The target is a thermonuclease family protein from Candidatus Pelagibacterales.

Target sequence: MQKKLLNSIIFIILFLTPVKSEIISGNAIIIDGDTIRINNKKVRLHGIDAPEIKQLCQKVFLSIFFISFEKNYKCGELSKKKLENYIKNNTIRCKIEGIDRYKRILGTCYKNTININSRMVRNGYAVAYKKYSKKYLTAEKEAIKDELGLWKGTFEMPWDWRKNDKK

Starting nanobody, numbered sequentially along the chain: QVQLQESGGGLVQSGGSLRLSCAASRNDINFKLMGWYRQAPGNQRELVASITSDGTTYYVDSVKGRFTISRDIAENTVYLQMNSLNPEDTAVYYCKGVVKYPGGQVLYWGKGTQVTVSS

Predicted complex (target, then binder):
């Protein structure tokens, strides 16, 4: 009787063993607002899309009545700079979510306990890429509400800008 | 995610007509403004016509009287009826949509559709 109970408990414990995800970890080199390099491997921040490095956005510099005057700013460079500041002098751990059709690592990246992918969206330096993940939709809604980064001005969605820039 | 898809481009003889369509991938997005732009090789992309959500239209002088922009709010689709076409109208035509958010706006672009007017 006790021997059968012990075998049942062991069997249950074996089925409840935690599942470990693969991790890539190290110092990061920032490529752009959603791409880093760790250990000479590119990691694409999964589920987000940042303005391309050469992308320009517009921000209001003067608003009178119904009329707003805008000027260009380098929103792609700004997003890269913000990612650099978030990562600055820290080891980054990326949970590997998969590999895309171009064989790049797709990662959810952390500085200590802080999800960097989420932080980029929450502060308005990247958009949630709903096509690939719904994880950052709430962070994006809060960035829109708080008028942060991209959401304080005029911009083109990064995926649209990429298509039009190649032409 | 919102995507714009143009259709209706092609080859047409001078004096002919074409009707361009641009459909949004979602019906639940309210565009403050939709419009058509064109780009000939070696030129900058230029405005052709636009229409606001309340139906107000704008046309550049070179197309006034020949082109008509219209919009189906329910289908989230914008149209460009192009009459009396001439070779100078040859370009890639792009659909644009503008969505307002607190603090600003987002621009959406289609992939473009080729219009070629032969002499």
């Amino acid at each position: 009787m006790q021997k059968k109970l012990l075998n049942s408990i062991i069997f249950i414990i074996l089925f409840l063993t935690p599942v470990k995800s693969e991790i890539i970890s190290g110092n990061a080199i920032i490529i752009d607002g959603d791409t880093i390099r760790i250990n000479n491997k590119k990691v694409r921040l999964h589920g987000i899309d940042a303005p391309e490095i050469k992308q320009l956005c517009q921000k209001v510099f003067l608003s009178i009545f119904f009329i707003s005057f805008e000027k260009n700013y380098k929103c792609g460079e700004l997003s890269k700079k913000k990612l650099e500041n978030y990562i600055k002098n820290n080891t980054i751990r990326c949970k590997i979510e998969g590999i895309d059709r171009y064989k790049r690592i797709l990662g959810t990246c952390y500085k200590n306990t802080i999800n960097i992918n989420s932080r980029m969206v929450r502060n308005g330096y990247a958009v949630a890429y709903k096509k690939y993940s719904k994880k950052y939709l709430t962070a994006e809604k809060e960035a829109i509400k708080d008028e942060l980064g991209l959401w304080k001005g005029t911009f083109e969605m990064p995926w649209d800008w990429r298509k039009n820039d190649k032409k | 995610q919102v995507q714009l898809q143009e259709s209706g481009g092609g080859l047409v003889q001078s004096g002919g007509s074409l009707r361009l369509s641009c459909a949004a991938s979602r019906n639940d997005i309210n565009f403050k403004l939709m419009g058509w732009y064109r780009q000939a090789p070696g030129n900058q992309r230029e405005l052709v016509a636009s229409i606001t959500s309340d139906g107000t239209t704008y046309y550049v002088d070179s197309v006034k009287g020949r082109f008509t922009i219209s919009r189906d709010i329910a289908e989230n689709t914008v149209y460009l009826q192009m009459n009396s076409l001439n070779p100078e109208d040859t370009a890639v035509y792009y659909c644009k949509g503008v969505v307002k958010y607190p603090g600003g706006q987002v621009l959406y672009w289609g992939k473009g559709t080729q219009v070629t007017v032969s002499s």

The structures here were computed rather than measured, so every effect on binding is a prediction.

P102L+G104L+Y108H, all in the nanobody's CDR3, was predicted to bind much more weakly than the starting design, which served as the reference. Pro102 had grazed the target's Ile144 and Glu147, Gly104 its Trp151 and Gly153, and Tyr108 had rested against its Met157. The mutant could not be placed reliably. Two leucines may have crowded the loop tip, but the substitutions could not be judged separately.

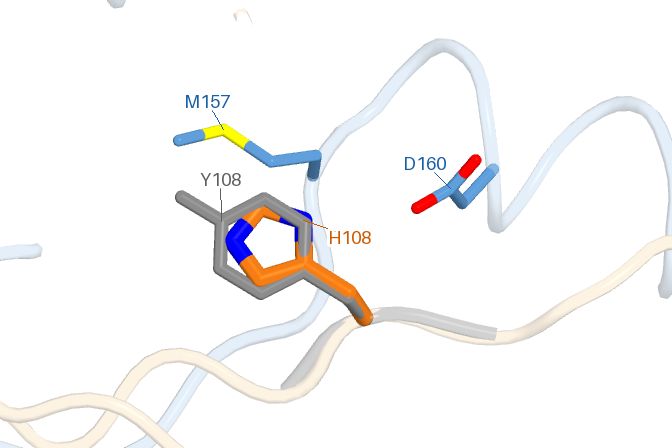
Y108H overlaid on the reference pose near target Met157 and Asp160, with the old side chain gray, the new one orange and target residues blue. Only one of the repeated predictions is pictured each time, with dashes for its possible hydrogen bonds; the text counts only contacts that most of the models share.

P102H+G103H+Q105T also gave far weaker predicted binding. In the reference, Gly103 had made a backbone hydrogen bond with target Gly153, while Gln105 had paired with the backbone of target Gly153 and Phe155 and hydrogen-bonded to Thr154. No dependable pose emerged. Bulky histidines and a branched threonine might have disturbed the loop shape behind this pairing.

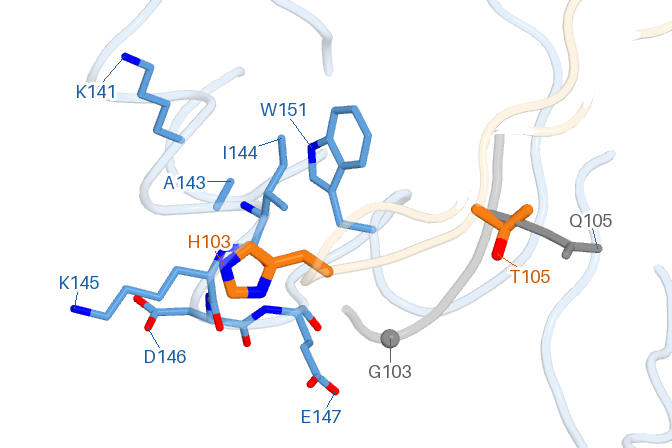
Q105T and G103H overlaid on the reference pose, with target Ile144, Glu147 and Trp151.

With P102S+Q105R+L107V, the nanobody was predicted to bind much more tightly. Arg105 kept the glutamine's contacts and added a salt bridge to target Glu70, which suited its long, positive side chain. Ser102 hydrogen-bonded to target Glu147, which proline had only brushed. Val107 gave up leucine's packing against target Thr154 and Phe155 but retained the backbone bond to Phe155.

Nearby, the backbone of Gly103 switched from target Gly153 to Glu147, and Gly104 gained a backbone bond with target Trp151. The framework's Gln1 and Trp109 lost contact with target Lys130 and Glu156, respectively. The new polar contacts plausibly outweighed the lost packing, though no single substitution could be credited. This mutant became the reference.

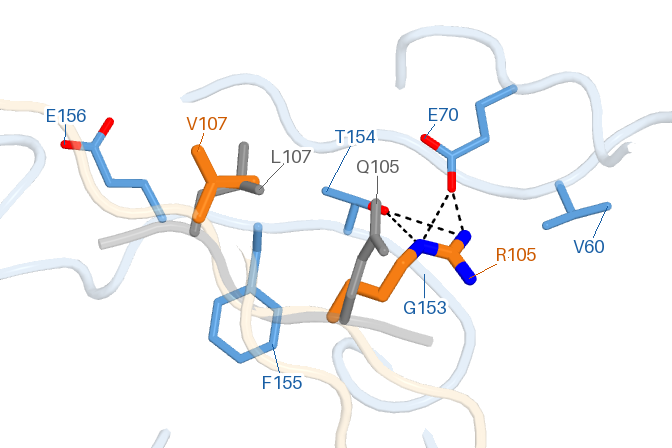
Q105R and L107V beside target Glu70, Thr154 and Phe155.

Predicted binding was much weaker for Y101F+S102N+V107I. Tyr101 had lain against the target's Ile144 and Trp151, and phenylalanine kept the ring but removed its hydroxyl. Asparagine lengthened the side chain that had bonded to target Glu147, and isoleucine enlarged the residue paired with target Phe155. These were modest changes, yet the complex could not be modeled with confidence, leaving the cause unclear.

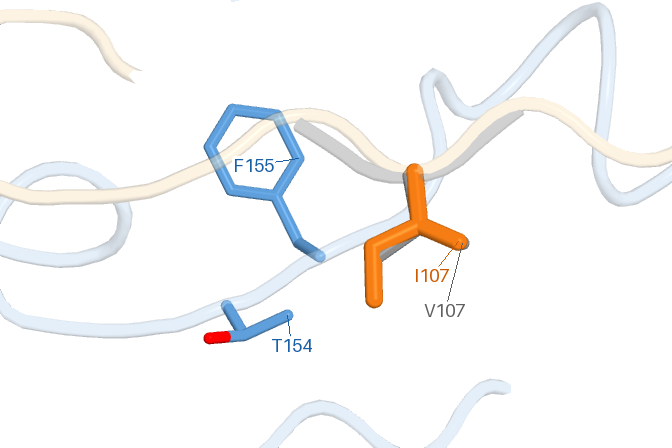
V107I overlaid on the reference pose, next to target Thr154 and Phe155.

G103K+R105Q was expected to bind far more weakly than the reference. The pose shifted, and Lys103 made no lasting contact where glycine's backbone had bonded to target Glu147. Gln105 still leaned on target Thr154 but lacked both the Glu70 salt bridge and the backbone pairing. Glutamine had supported that pairing in the starting design, so the lysine may have helped dislodge the loop.

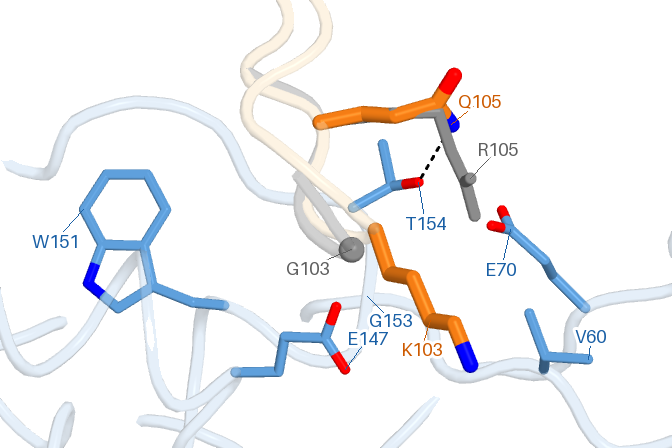
R105Q and G103K with target Glu70, Glu147 and Thr154.

Y101W+S102N+V106L likewise came out much weaker in predicted binding. Val106 had nestled against the target's Trp151, Phe155 and Met157, with Tyr101 also touching Trp151. The mutant had no trustworthy pose. Enlarging both residues could have overfilled this hydrophobic patch, although the exchange of Ser102, the partner of target Glu147, might also have contributed.

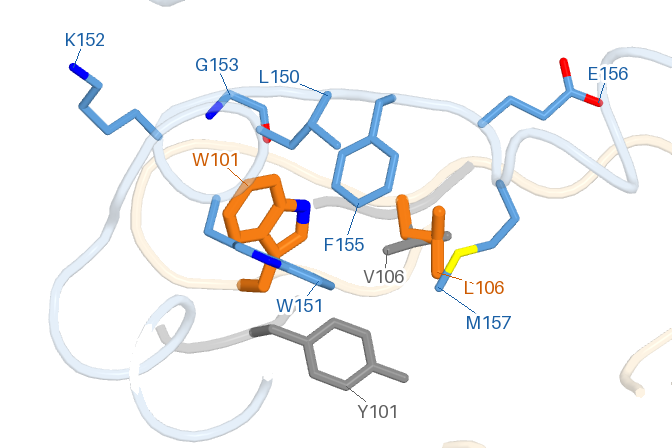
V106L and Y101W overlaid on the reference pose, with target Trp151, Phe155 and Met157.

For S102G+V107P, predicted binding was about unchanged, and the reference was kept. Gly102 lost serine's hydrogen bond to target Glu147. Pro107, which has no backbone NH, lost the bond to target Phe155 and only skimmed that stretch. Val106 also drew away from target Trp151, while Gly103 gained a backbone bond to it. The two lost bonds therefore seemed dispensable, perhaps because the loop compensated.

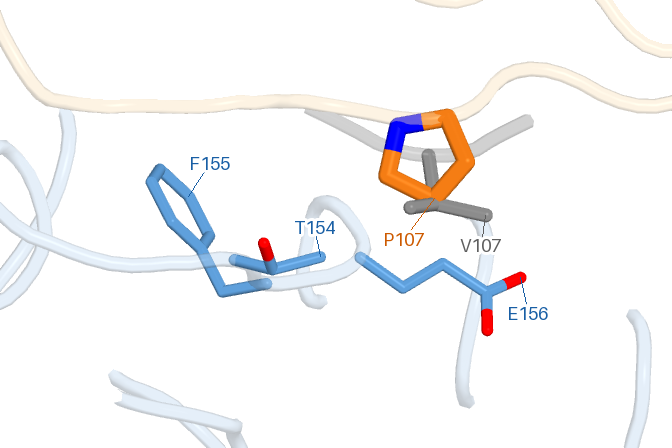
V107P beside target Thr154, Phe155 and Glu156.

The CDR2 mutant T52S+T56D was predicted to bind much more weakly. Neither threonine had been in sustained contact with the target, yet no reliable pose remained after one lost a methyl group and the other became negatively charged. The contacts did not explain this result.

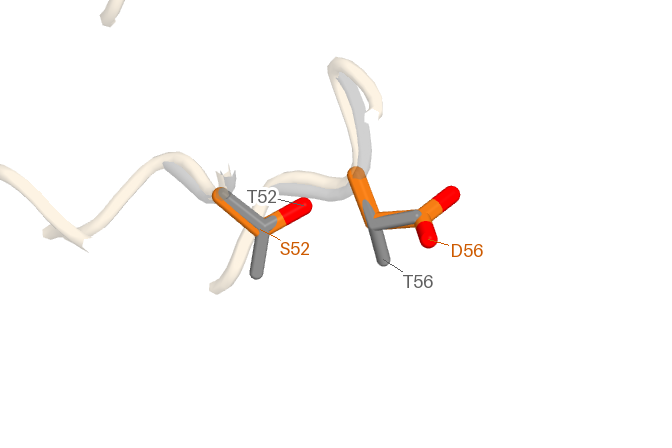
T56D and T52S overlaid on the reference pose, with no target residue close enough to draw.

Y101I+V107M brought a large drop in predicted binding. Ile101 still touched target Ile144 and Trp151, as tyrosine had. Met107 kept the backbone bond to target Phe155 and added packing along Thr154, Phe155 and Glu156. The pose moved, however, suggesting that retaining hydrophobic contacts was not enough when the side chains changed shape.

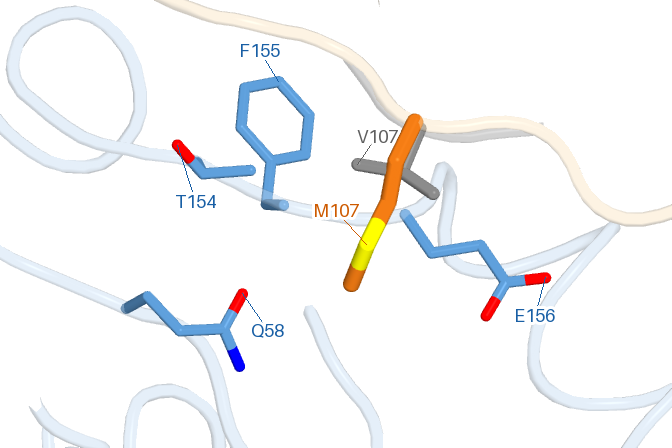
V107M with target Gln58, Thr154, Phe155 and Glu156.

G103A+V106A was also computed to bind far more weakly. Alanine added a methyl group where glycine's backbone had met target Glu147, and it shortened the side chain that had sat against target Trp151, Phe155 and Met157. The mutant's placement was uncertain. A more restricted loop, an underfilled patch or both could have been responsible.

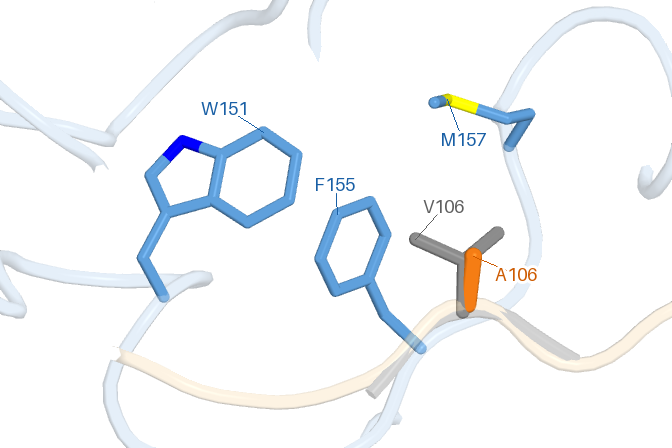
V106A overlaid on the reference pose, facing target Trp151, Phe155 and Met157.

Much weaker binding was predicted for S102N+V106L. It again altered the partner of target Glu147 and the valine on the hydrophobic patch, and again gave no convincing pose. Because Tyr101 was intact this time, the tryptophan in Y101W+S102N+V106L had not been necessary for such a loss. The effects of asparagine and leucine remained entangled.

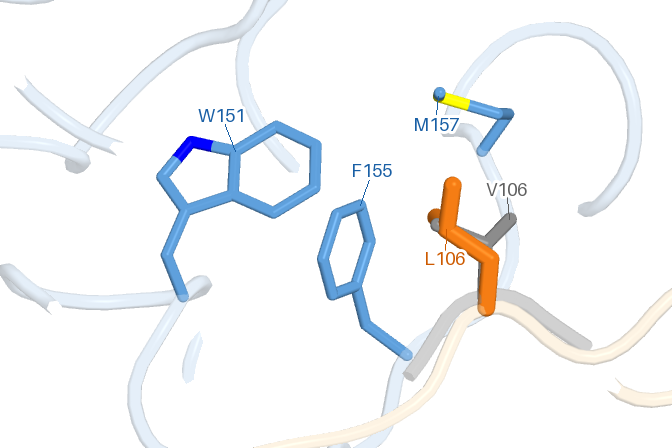
V106L overlaid on the reference pose, against target Trp151, Phe155 and Met157.

Y101F+G104R+Y108L fell far below the reference in predicted binding. Tyr108 had only grazed target Asp160, whereas Tyr101 and Gly104 had both engaged target Trp151, through side chain and backbone respectively. The modeling did not settle on a pose. Glycine can adopt backbone angles that arginine disfavors, which offered one possible reason.

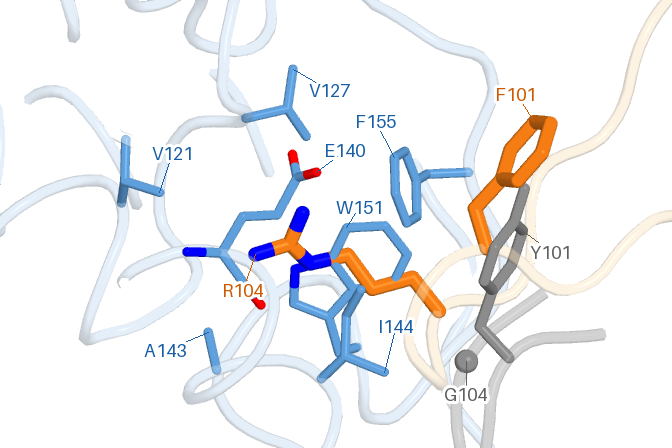
G104R and Y101F overlaid on the reference pose, with target Ile144, Trp151 and Phe155.

S102R+R105N was predicted to bind much more weakly. Arg102 replaced serine's hydrogen bond with a salt bridge to target Glu147 and also lay against target Lys145, but Gly103 lost its own bond to Glu147. Asn105 preserved the backbone pairing and the contacts with target Thr154 without the bridge to Glu70. A salt bridge at the loop tip apparently did not make up for these losses.

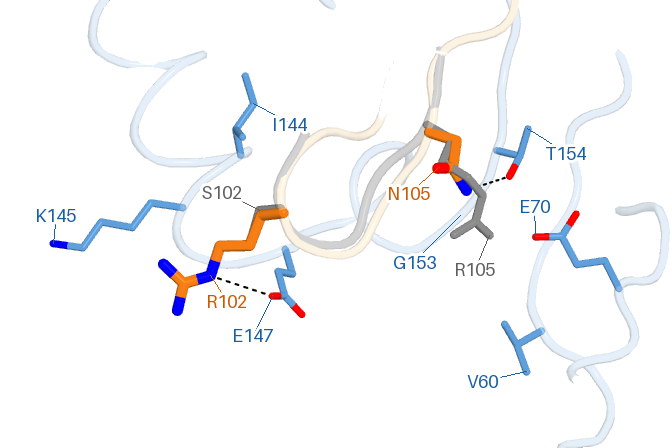
R105N and S102R with target Glu70, Lys145, Glu147 and Thr154.

In G103Q+G104V+Y108L, predicted binding again weakened sharply. The two glycines had offered their backbones to target Glu147 and Trp151, while Tyr108 had been peripheral. No credible pose was found. Side chains on both glycines may have hindered the turn, although the change at 108 could not be excluded.

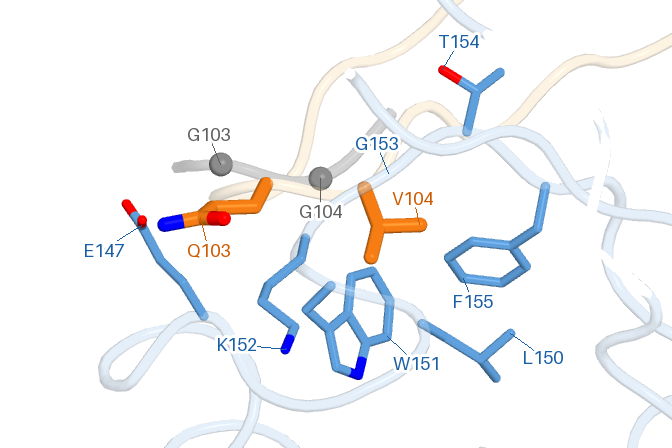
G104V and G103Q overlaid on the reference pose, near target Glu147, Trp151 and Gly153.

L33E+V98I was predicted to bind more tightly and became the reference. Neither position 33 in CDR1 nor position 98 in CDR3 made persistent contact with the target, before or after substitution. The direct contacts thus gave no explanation. An indirect effect on how CDR3 was supported was possible, but neither substitution was tested alone.

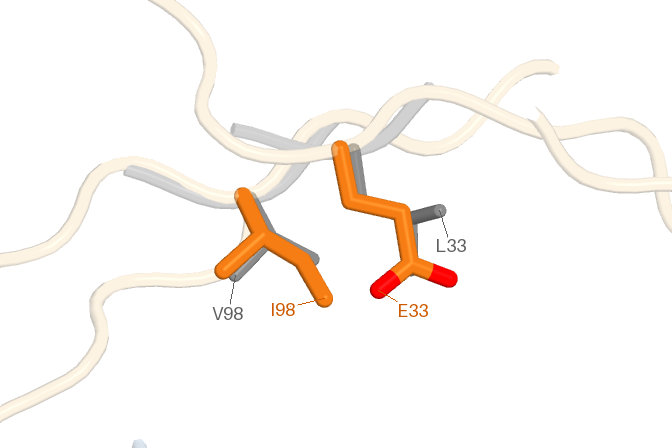
L33E and V98I, with no target residue near enough to show.

S102E+G103R+V107L was expected to bind more weakly than this new reference. Glu102 still touched target Ile144, as Ser102 now did, but put a negative charge beside target Glu147 in place of a hydrogen bond. Arg103 formed a salt bridge with Glu147 instead of glycine's backbone bond, and Leu107 added packing against target Thr154. Repulsion at 102 or the loss of glycine may have outweighed these gains.

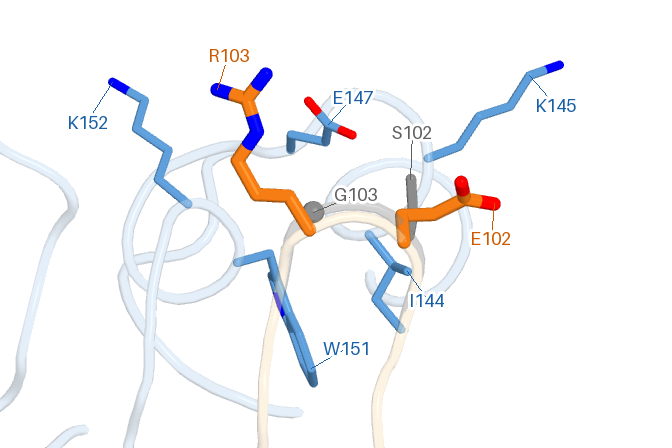
G103R and S102E beside target Ile144, Lys145 and Glu147.

For Y101H+R105S, the prediction was much weaker binding. His101 stayed against target Trp151 and bonded to the backbone of Gly153, but left Ile144. Ser105 kept the backbone pairing and lost the salt bridge to target Glu70. Ser102 also parted from target Ile144, and Gly103 and Gly104 lost their bonds to target Glu147 and Trp151. Contacts seen in the starting design returned, joining Gly103, Tyr108 and Trp109 to target Gly153, Met157 and Glu156, respectively, but apparently did not compensate.

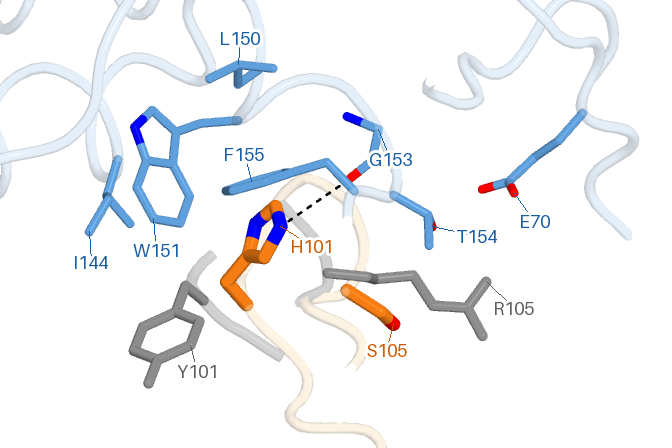
R105S and Y101H with target Glu70, Ile144, Trp151 and Gly153.

The best design overall carried L33E+V98I+P102S+Q105R+L107V. It was predicted to bind much more tightly than the starting nanobody, with moderate confidence in the modeled interface.

Final sequence: QVQLQESGGGLVQSGGSLRLSCAASRNDINFKEMGWYRQAPGNQRELVASITSDGTTYYVDSVKGRFTISRDIAENTVYLQMNSLNPEDTAVYYCKGIVKYSGGRVVYWGKGTQVTVSS

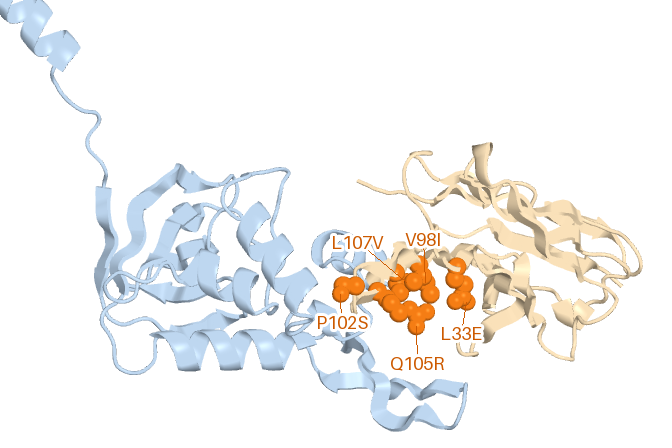
The whole final complex, with the target pale blue, the nanobody pale orange and side chains that differ from the start as orange spheres.

For this target, the predictions favored an interface carried by CDR3 residues 101 to 107. Tyr101 lay against target Ile144 and Trp151, Val106 against target Trp151, Phe155 and Met157, and Arg105 reached target Glu70 while its backbone paired with Gly153 and Phe155. Every mutant replacing one of these three was predicted to bind much more weakly, although each carried other substitutions too. The preferred chemistry was thus a tyrosine ring at 101, a compact branched hydrophobe at 106 and a long, positive side chain at 105.

At the loop tip, the predictions favored a small residue at 102, serine or glycine, and glycines at 103 and 104 that presented their backbones to target Glu147 and Trp151. Position 107 accommodated valine or, alongside Gly102, proline, and extra packing there came with no net gain. Away from the interface, Glu33 and Ile98 were favored as a pair, as were the original Thr52 and Thr56. The changes to avoid, on these predictions, were added bulk at the tip, a negative charge beside target Glu147, resizing the residues against target Trp151, and giving up the salt bridge to target Glu70.